Side-chain edits to an antibody Fv against an HxlR family regulator

The target was a DNA-binding HxlR family transcriptional regulator from Actinomycetes.

Target sequence: MSDYEKVCLIRGDQGRAIRALLDRVADKWSLLVIATLHDTRLRFTDLQRTVPGISQRMLTRTLGHLAEDGLVTRTSYPEVPPRVEYELTPKARTLLPHAIALADWAVQNIDSAASEPRDEDHGVRGTARRDDA

Starting heavy chain (HC) and light chain (LC) variable domains, each numbered sequentially: VH: QVQLVQSGAEVKKPGASVKVSCKAFGYIFTDYWMHWVRQAPGQGLEWVGWIQVVIGKTNYAQKFQGRVTMTRDTSISTAYMELSRLRSDDTAVYYCARLNILIGKLDIWGQGTMVTVSS VL: DIQMTQSPSSVSASVGDRVTIACRASESIIAMLNWYQQRPGKAPQLLIYAASLLHSGVPSRFSGSGSGTDFTLTINSLQPEDFATYYCQQNLRSPDTFGGGTKLEIK

Backbone model:
Amino acid sequence: MSDYEKVCLIRGDQGRAIRALLDRVADKWSLLVIATLHDTRLRFTDLQRTVPGISQRMLTRTLGHLAEDGLVTRTSYPEVPPRVEYELTPKARTLLPHAIALADWAVQNIDSAASEPRDEDHGVRGTARRDDA
Amino acid sequence: QVQLVQSGAEVKKPGASVKVSCKAFGYIFTDYWMHWVRQAPGQGLEWVGWIQVVIGKTNYAQKFQGRVTMTRDTSISTAYMELSRLRSDDTAVYYCARLNILIGKLDIWGQGTMVTVSS
Amino acid sequence: DIQMTQSPSSVSASVGDRVTIACRASESIIAMLNWYQQRPGKAPQLLIYAASLLHSGVPSRFSGSGSGTDFTLTINSLQPEDFATYYCQQNLRSPDTFGGGTKLEIK
């Protein structure tokens, strides 16, 4: 059993909180959306353009889950056509340092497991885009 | 060899404008944001603003609002910062710095562009 | 705006010494704090991000700690190349603000 699994199983309420966090940040799209909204508010189409490779369906699903979890606020403005914007909640901002630490670990450990490193991904070296090259 | 190469030093008179360029090499320019930071002689670092390269959205420090414009040309992987109505206290080295958005760090900096404002 | 206060403004030390530099934020920045090293005539270089994570290629003698409002950069066993100016920076919320800097000089 990995040290990871031990933490999740042994510490009751902490274990459940850790697993919920991992569900959100281990999902590639949730992490990228959270990072992209870090210090800004964006419309759906701008957010989709900023998160390379995300489909409209996946972005809709990701934002829906983040909103349900209290991590993203969706604001609809009564214009014609309506303008909808997304931003991080204060709760999600407390998550940012932990998401950063996980992304950093992944970048460093992908270099040890993959072919020659390249610096070409969404501000994170050695992710899926490096393998596609 | 990821790097940012900035345009050369400039000398300007008060009231003029300056446009500093920052050309990116060795990475996908549109995957990152670009920050601009300045440093007056003998002084610390001061944030000017950022641009989200892919969509062109900007955010400027309040003291520069109305005087600074940040743009980019994605076809030549180049970011620009233009500062207007220059004053002597705008004399500084101006740096561009790449933001790694996922981990929130300025990991690559340009060499700096000295802008001198004197009468 | 979140104000960042660094102390001391300068410190004199010898090769091999342990040096500690403090950075204080005017309000909680959680752990959204970066440290930079700037050698004379050069651009800043990233050392530490997220308060405690070492940037790639930075020697392990550098370490960062802290959360909330109080942060520390520590250099263990100072080397000749470490004589530079050090800046902290918060990146929780725009405008990104820097500390005033700490100049580390050879004794």

All structures and outcomes here were computed predictions, not measurements.

The first variant carried LC M32K, which decreased the binder's predicted affinity relative to its parent, the starting design. In CDR-L1, the methionine had rested against target H38, L96, P97 and I100. Burying a charge on this largely nonpolar patch was probably costly, although the variant gave no reliable structure to inspect.

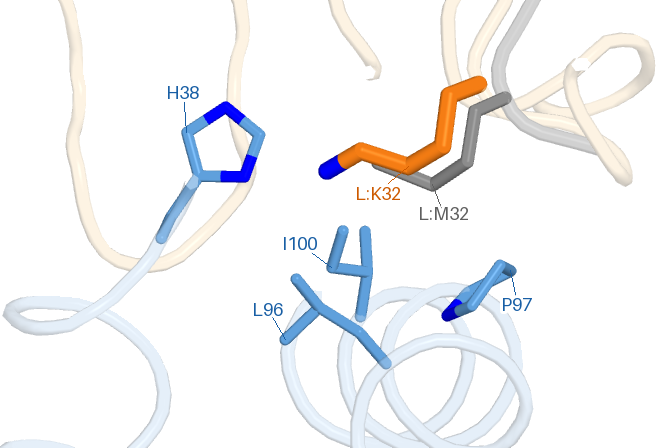
LC M32K beside target H38, L96, P97 and I100, with the old side chain in gray, the new one in orange and target residues in blue. Dashes in these pictures mark polar contacts in a single prediction; some don't hold up in repeat predictions, and the text doesn't count them.

After HC V54Y and LC I30T, the modelled interface was less stable than the parent's. The CDR-H2 valine had touched target T50, and the CDR-L1 isoleucine had lain against target R93, T94 and P97. The variant could not be placed with confidence, so crowding by tyrosine could not be distinguished from lost packing at threonine.

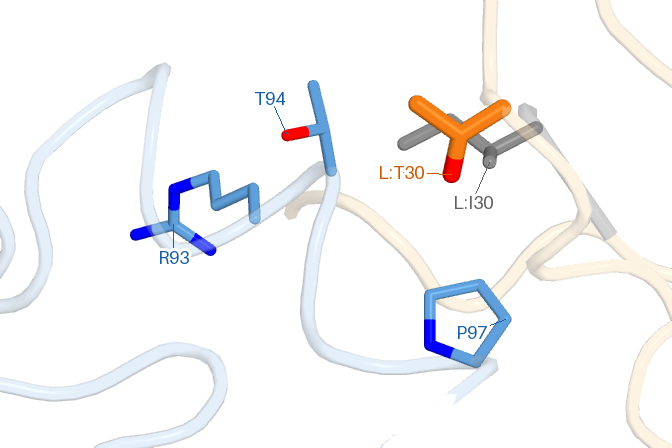
LC I30T beside target R93, T94 and P97.

The sequence containing LC D96W was predicted to bind more tightly than the parent. The CDR-L3 aspartate had held its negative charge close to target D39, whereas tryptophan hydrogen-bonded to D39 and packed against both it and target H38. As the binder shifted, HC W50 also met target D39, though HC K57 lost its hydrogen bond to target T40 and HC I101 left target A35. Replacing repulsion with a hydrogen bond probably outweighed these losses. This variant became the parent.

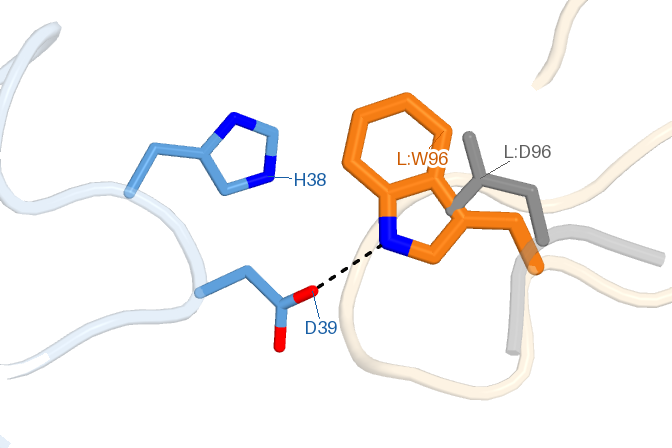
LC D96W beside target H38 and D39.

LC L92F and LC S94F were evaluated together in CDR-L3, and the result was a looser predicted binder. Position 92 only grazed the target with either residue. At position 94, phenylalanine kept the backbone hydrogen bond to target D39 but replaced the serine's side-chain bond with packing. HC W50 also lost its hold on target D39, and HC W33 left target T40. Poorer hydrogen bonding around the carboxylate was a likely cause, though neither edit was isolated.

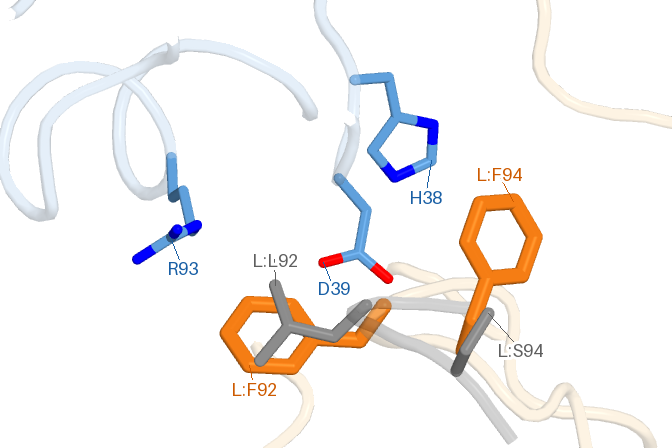
LC L92F and LC S94F beside target H38, D39 and R93.

Within the binder, LC M32Y increased predicted affinity for the target. The parent's methionine had touched target L96, P97 and I100. Tyrosine kept L96 and P97, reached target H38 and R93, and hydrogen-bonded to the R93 backbone, while LC L53 took up contact with target I100. A broad ring with a polar tip apparently suited this nonpolar patch and its polar edge. The edit joined LC D96W in the parent.

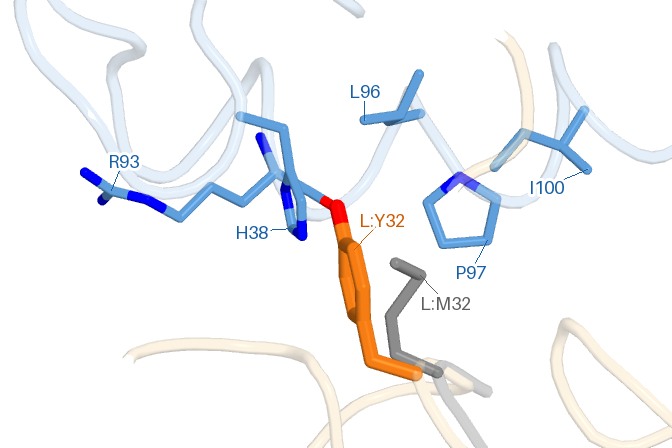
LC M32Y beside target H38, R93, L96, P97 and I100.

The modelled interface after HC W33S was about as stable as before. The CDR-H1 tryptophan had leaned on target T40, whereas serine made no lasting contact. Hydrogen bonds from HC W50 to target D39 and from HC Q52 to target T40 also disappeared. The contacts did not explain why these losses were tolerated, and the parent was retained.

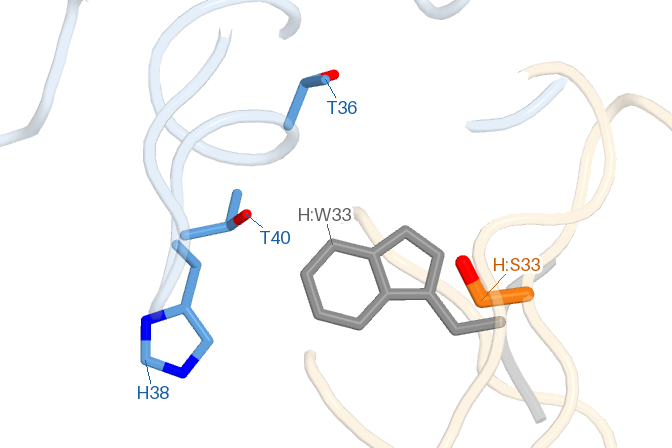
HC W33S beside target T36, H38 and T40.

The sequence containing HC D31Q bound with essentially unchanged tightness in the prediction. In CDR-H1, glutamine packed against target P52, which aspartate had only brushed. This loop contact seemed to add little, and the edit was not kept.

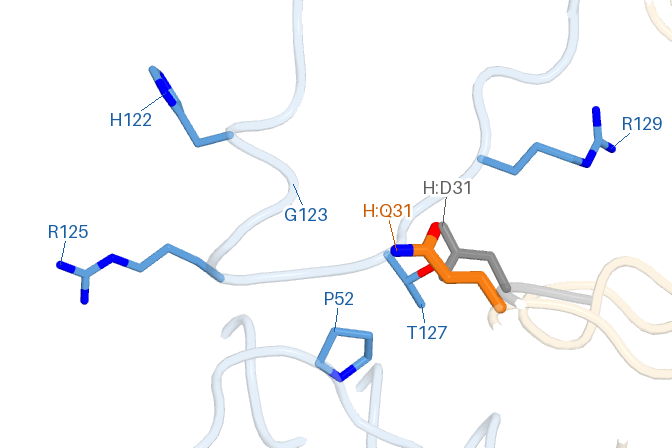
HC D31Q with target P52, H122, G123, R125, T127 and R129.

When HC I28P and HC D31N were evaluated, the resulting binder was predicted to be about as tight as the parent. Both lay in CDR-H1, where position 28 still made no consistent contact and position 31 still skimmed target P52. The binder shifted and HC K57 regained its hydrogen bond to target T40, without evident benefit. Neither edit was carried forward.

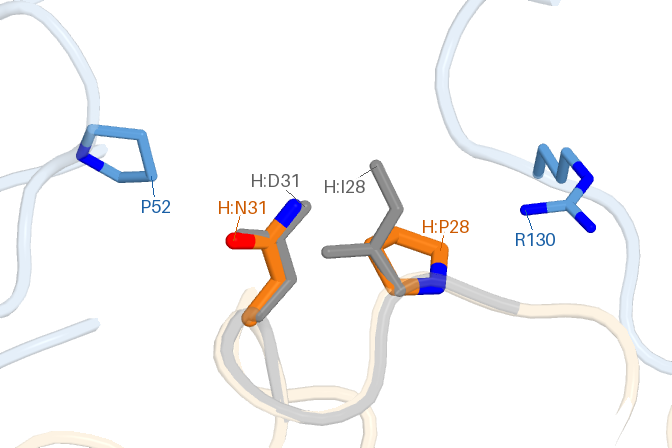
HC I28P and HC D31N with target P52 and R130, the parent overlaid on the variant's pose.

The HC L102N edit did not appreciably alter predicted affinity. Leucine and asparagine alike made only glancing contact with target L32, A35 and I100, so this CDR-H3 position was probably too lightly engaged for polarity to matter. The parent kept its leucine.

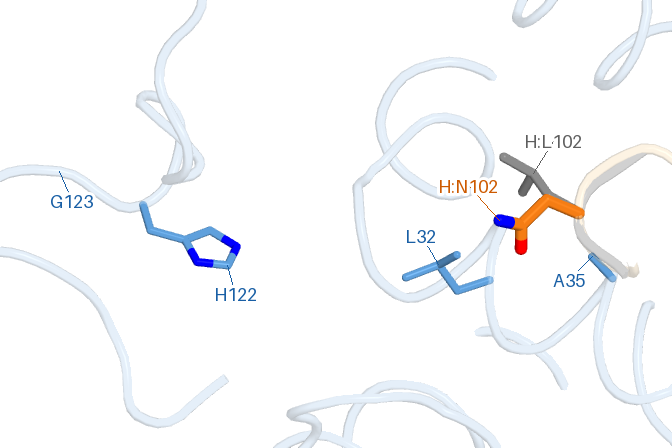
HC L102N with target L32, A35, H122 and G123.

After HC Y32F, the interface was expected to be about as stable as the parent's. Neither ring held a persistent target contact from this CDR-H1 position, which suggested that the hydroxyl was dispensable. The parent stayed unchanged.

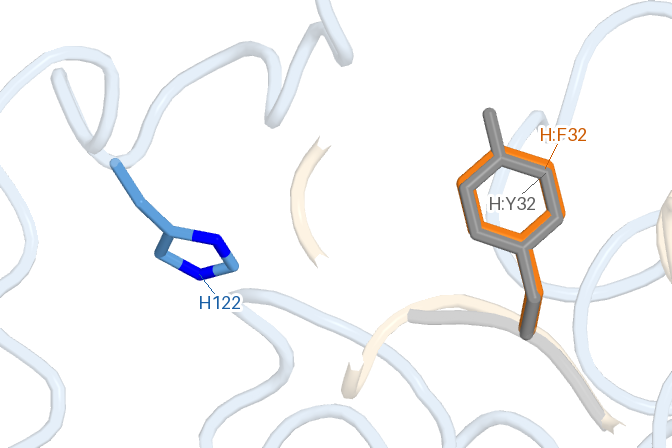
HC Y32F with target H122.

The sequence containing HC W33A and LC Y32E was predicted to bind far more loosely. In a shifted pose, alanine gave up the tryptophan's contact with target T40. Glutamate touched only target P97, losing the tyrosine's packing on target H38, R93 and L96 and its hydrogen bond to the R93 backbone. Because HC W33S had been tolerated, the LC edit was the likelier cause, although this pair could not prove it.

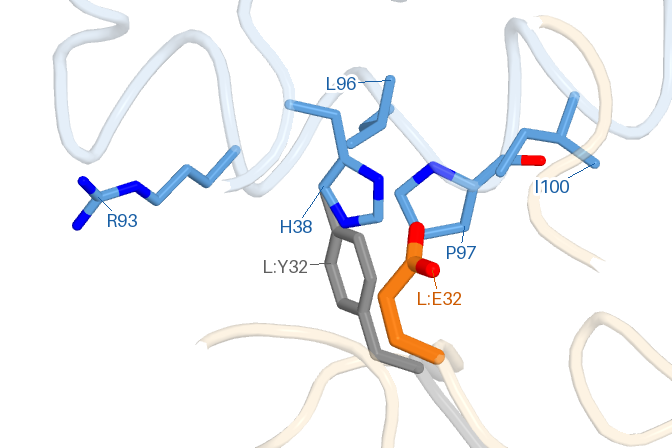
LC Y32E beside target H38, R93, L96, P97 and I100.

LC L92H was evaluated next and gave a looser predicted binder than the parent. Leucine had scarcely met the target, whereas histidine packed against target R93 and hydrogen-bonded to it through both backbone and side chain. However, the binder moved, bringing LC R93 near the equally positive target R93. LC A31 lost target P97, LC W96 lost target H38, and HC Q52 lost its bond to target T40. The local gains apparently cost more elsewhere.

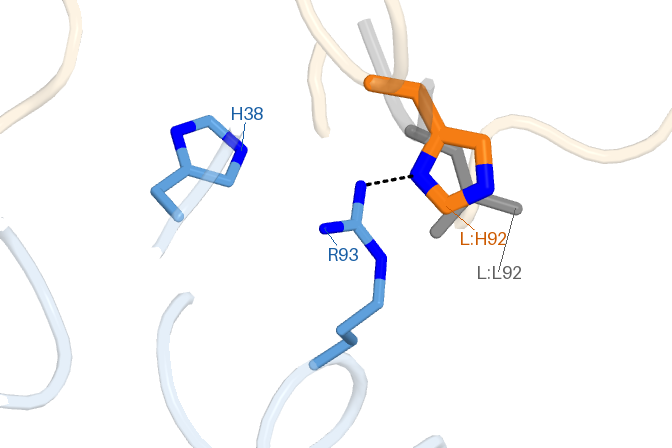
LC L92H beside target H38 and R93.

Within the binder, LC Y32V greatly decreased predicted affinity. Valine retained target P97 but no longer reached target H38, R93 or L96, and it could not supply the tyrosine's hydrogen bond. HC I103 and LC L53 also lost contact with target I100. Nonpolar character alone therefore seemed insufficient at a position that called for reach.

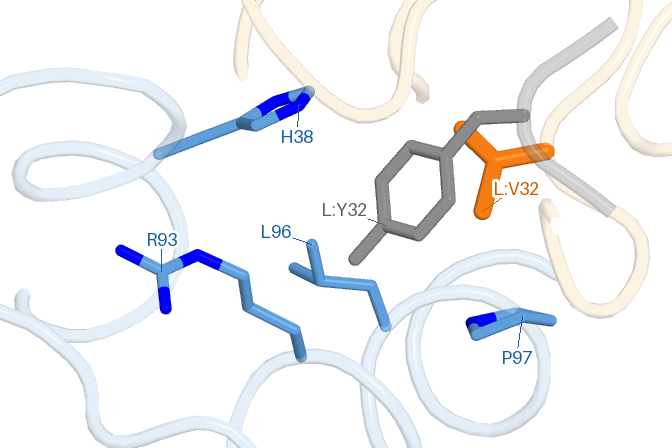
LC Y32V beside target H38, R93, L96 and P97.

The modelled interface after HC I103F and HC G104L was more stable. In the parent's CDR-H3, isoleucine had covered target I100 and glycine had made no regular contact. With the binder repositioned, phenylalanine lay against target A103 and D104, while leucine met target H38, L96 and I100. Broader coverage of this helical surface probably outweighed lost contacts with target T40 and the approach of HC R72 to the like-charged target R49. Both edits entered the parent, with their separate contributions unknown.

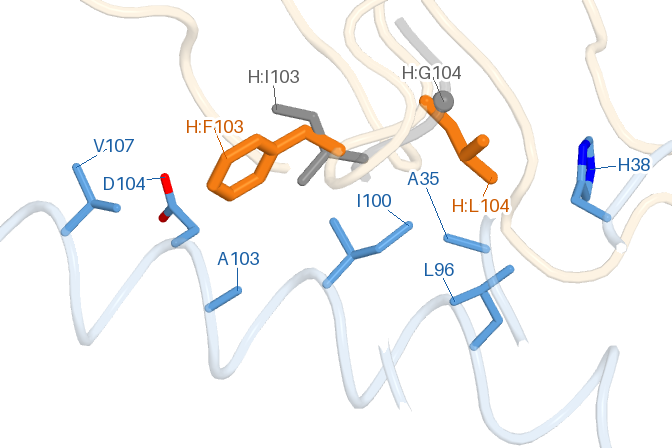
HC I103F and HC G104L beside target A35, H38, L96, I100, A103, D104 and V107.

The sequence containing HC I55Q was predicted to bind more loosely than this parent. The CDR-H2 isoleucine had spanned target D46, R49 and T50. Glutamine hydrogen-bonded to T50 but packed only against D46, and HC V54 lost its backbone bond to target R49. Branched nonpolar packing appeared more valuable here than a new hydrogen bond, even among polar target residues.

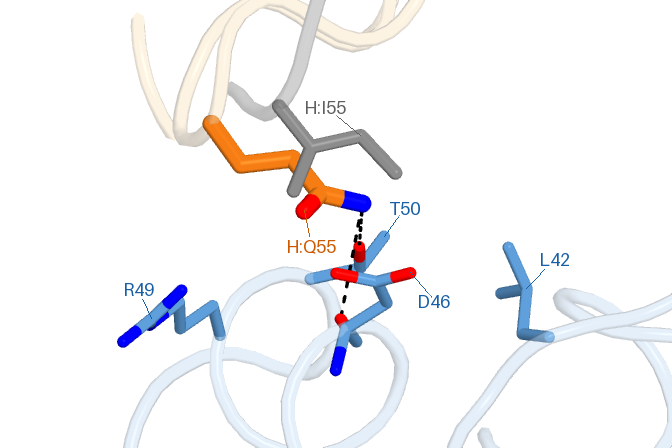
HC I55Q beside target L42, D46, R49 and T50.

Evaluated together, HC I55D and LC Y32N produced a far looser predicted binder. No dependable structure emerged. Aspartate may have been repelled by target D46, where isoleucine had packed, and asparagine was probably too short to replace the tyrosine across target H38, R93, L96 and P97. The loss could not be divided between them.

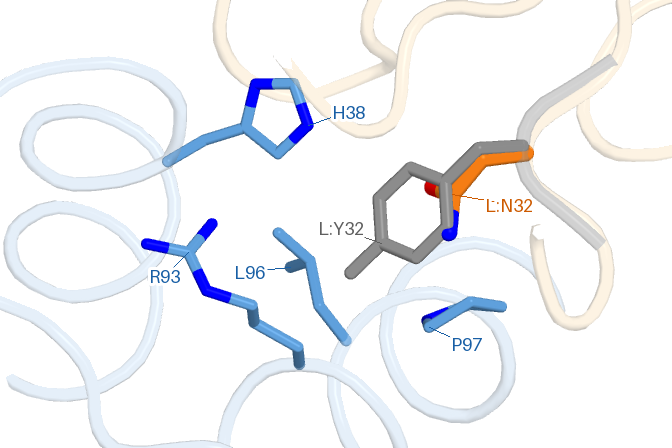
LC Y32N beside target H38, R93, L96 and P97, with the variant overlaid on the parent's pose.

The LC S94Y edit decreased predicted affinity. Tyrosine preserved the backbone hydrogen bond to target D39 and packed against that residue, but the serine's side-chain bond was lost. As the binder shifted, HC W50 left target D39 and HC I55 left target T50. As with phenylalanine earlier, a bulky ring seemed to disrupt a polar site that suited a small hydroxyl-bearing residue.

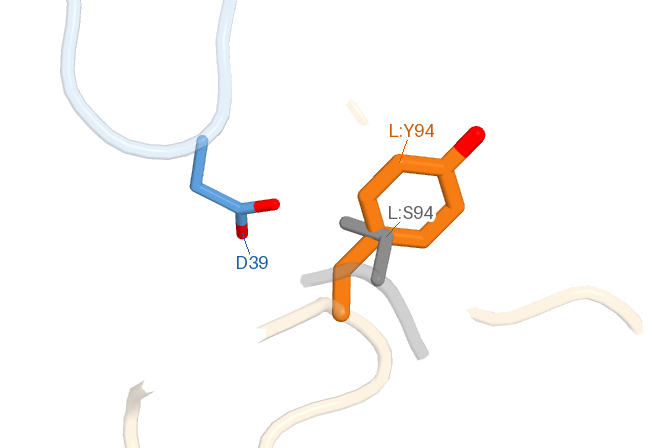
LC S94Y beside target D39.

The best design in the series thus combined LC D96W, LC M32Y, HC I103F and HC G104L. Its predicted binding was far better than the starting design's, and its interface was modelled with confidence.

Final sequences: VH: QVQLVQSGAEVKKPGASVKVSCKAFGYIFTDYWMHWVRQAPGQGLEWVGWIQVVIGKTNYAQKFQGRVTMTRDTSISTAYMELSRLRSDDTAVYYCARLNILFLKLDIWGQGTMVTVSS VL: DIQMTQSPSSVSASVGDRVTIACRASESIIAYLNWYQQRPGKAPQLLIYAASLLHSGVPSRFSGSGSGTDFTLTINSLQPEDFATYYCQQNLRSPWTFGGGTKLEIK

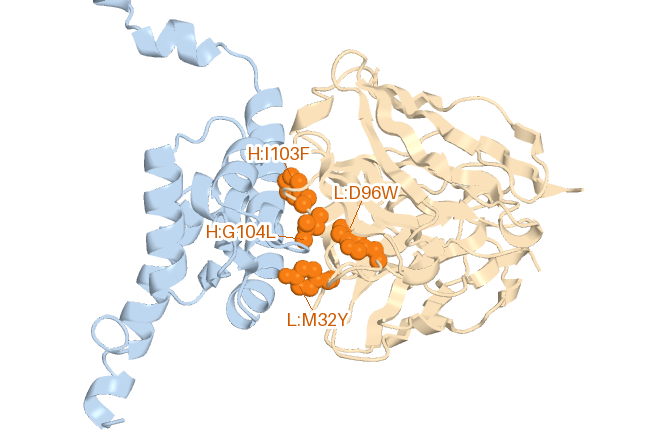
The whole final complex, with the target in pale blue, the binder in pale orange and side chains that differ from the start as orange spheres.

Overall, the predictions favored broad packing over the target's helical surface around H38, L96, P97 and I100. Tyrosine was the best residue tried at LC 32, where it also bonded to the target R93 backbone, and the pair HC F103 and HC L104 extended nonpolar coverage toward target A103 and D104. At target D39, they favored uncharged hydrogen-bond donors: a small serine at LC 94 and tryptophan at LC 96, supported by HC W50. Against target D46, R49 and T50, they preferred isoleucine at HC 55.

The predictions disfavored short or charged residues at LC 32, an acid at LC 96, aromatic rings at LC 94, histidine at LC 92 and polar replacements at HC 55, although some of this evidence came from paired edits. The variants confined to CDR-H1 or HC 102 made little difference. A new hydrogen bond was not enough to improve predicted binding when it came at the expense of the surrounding packing.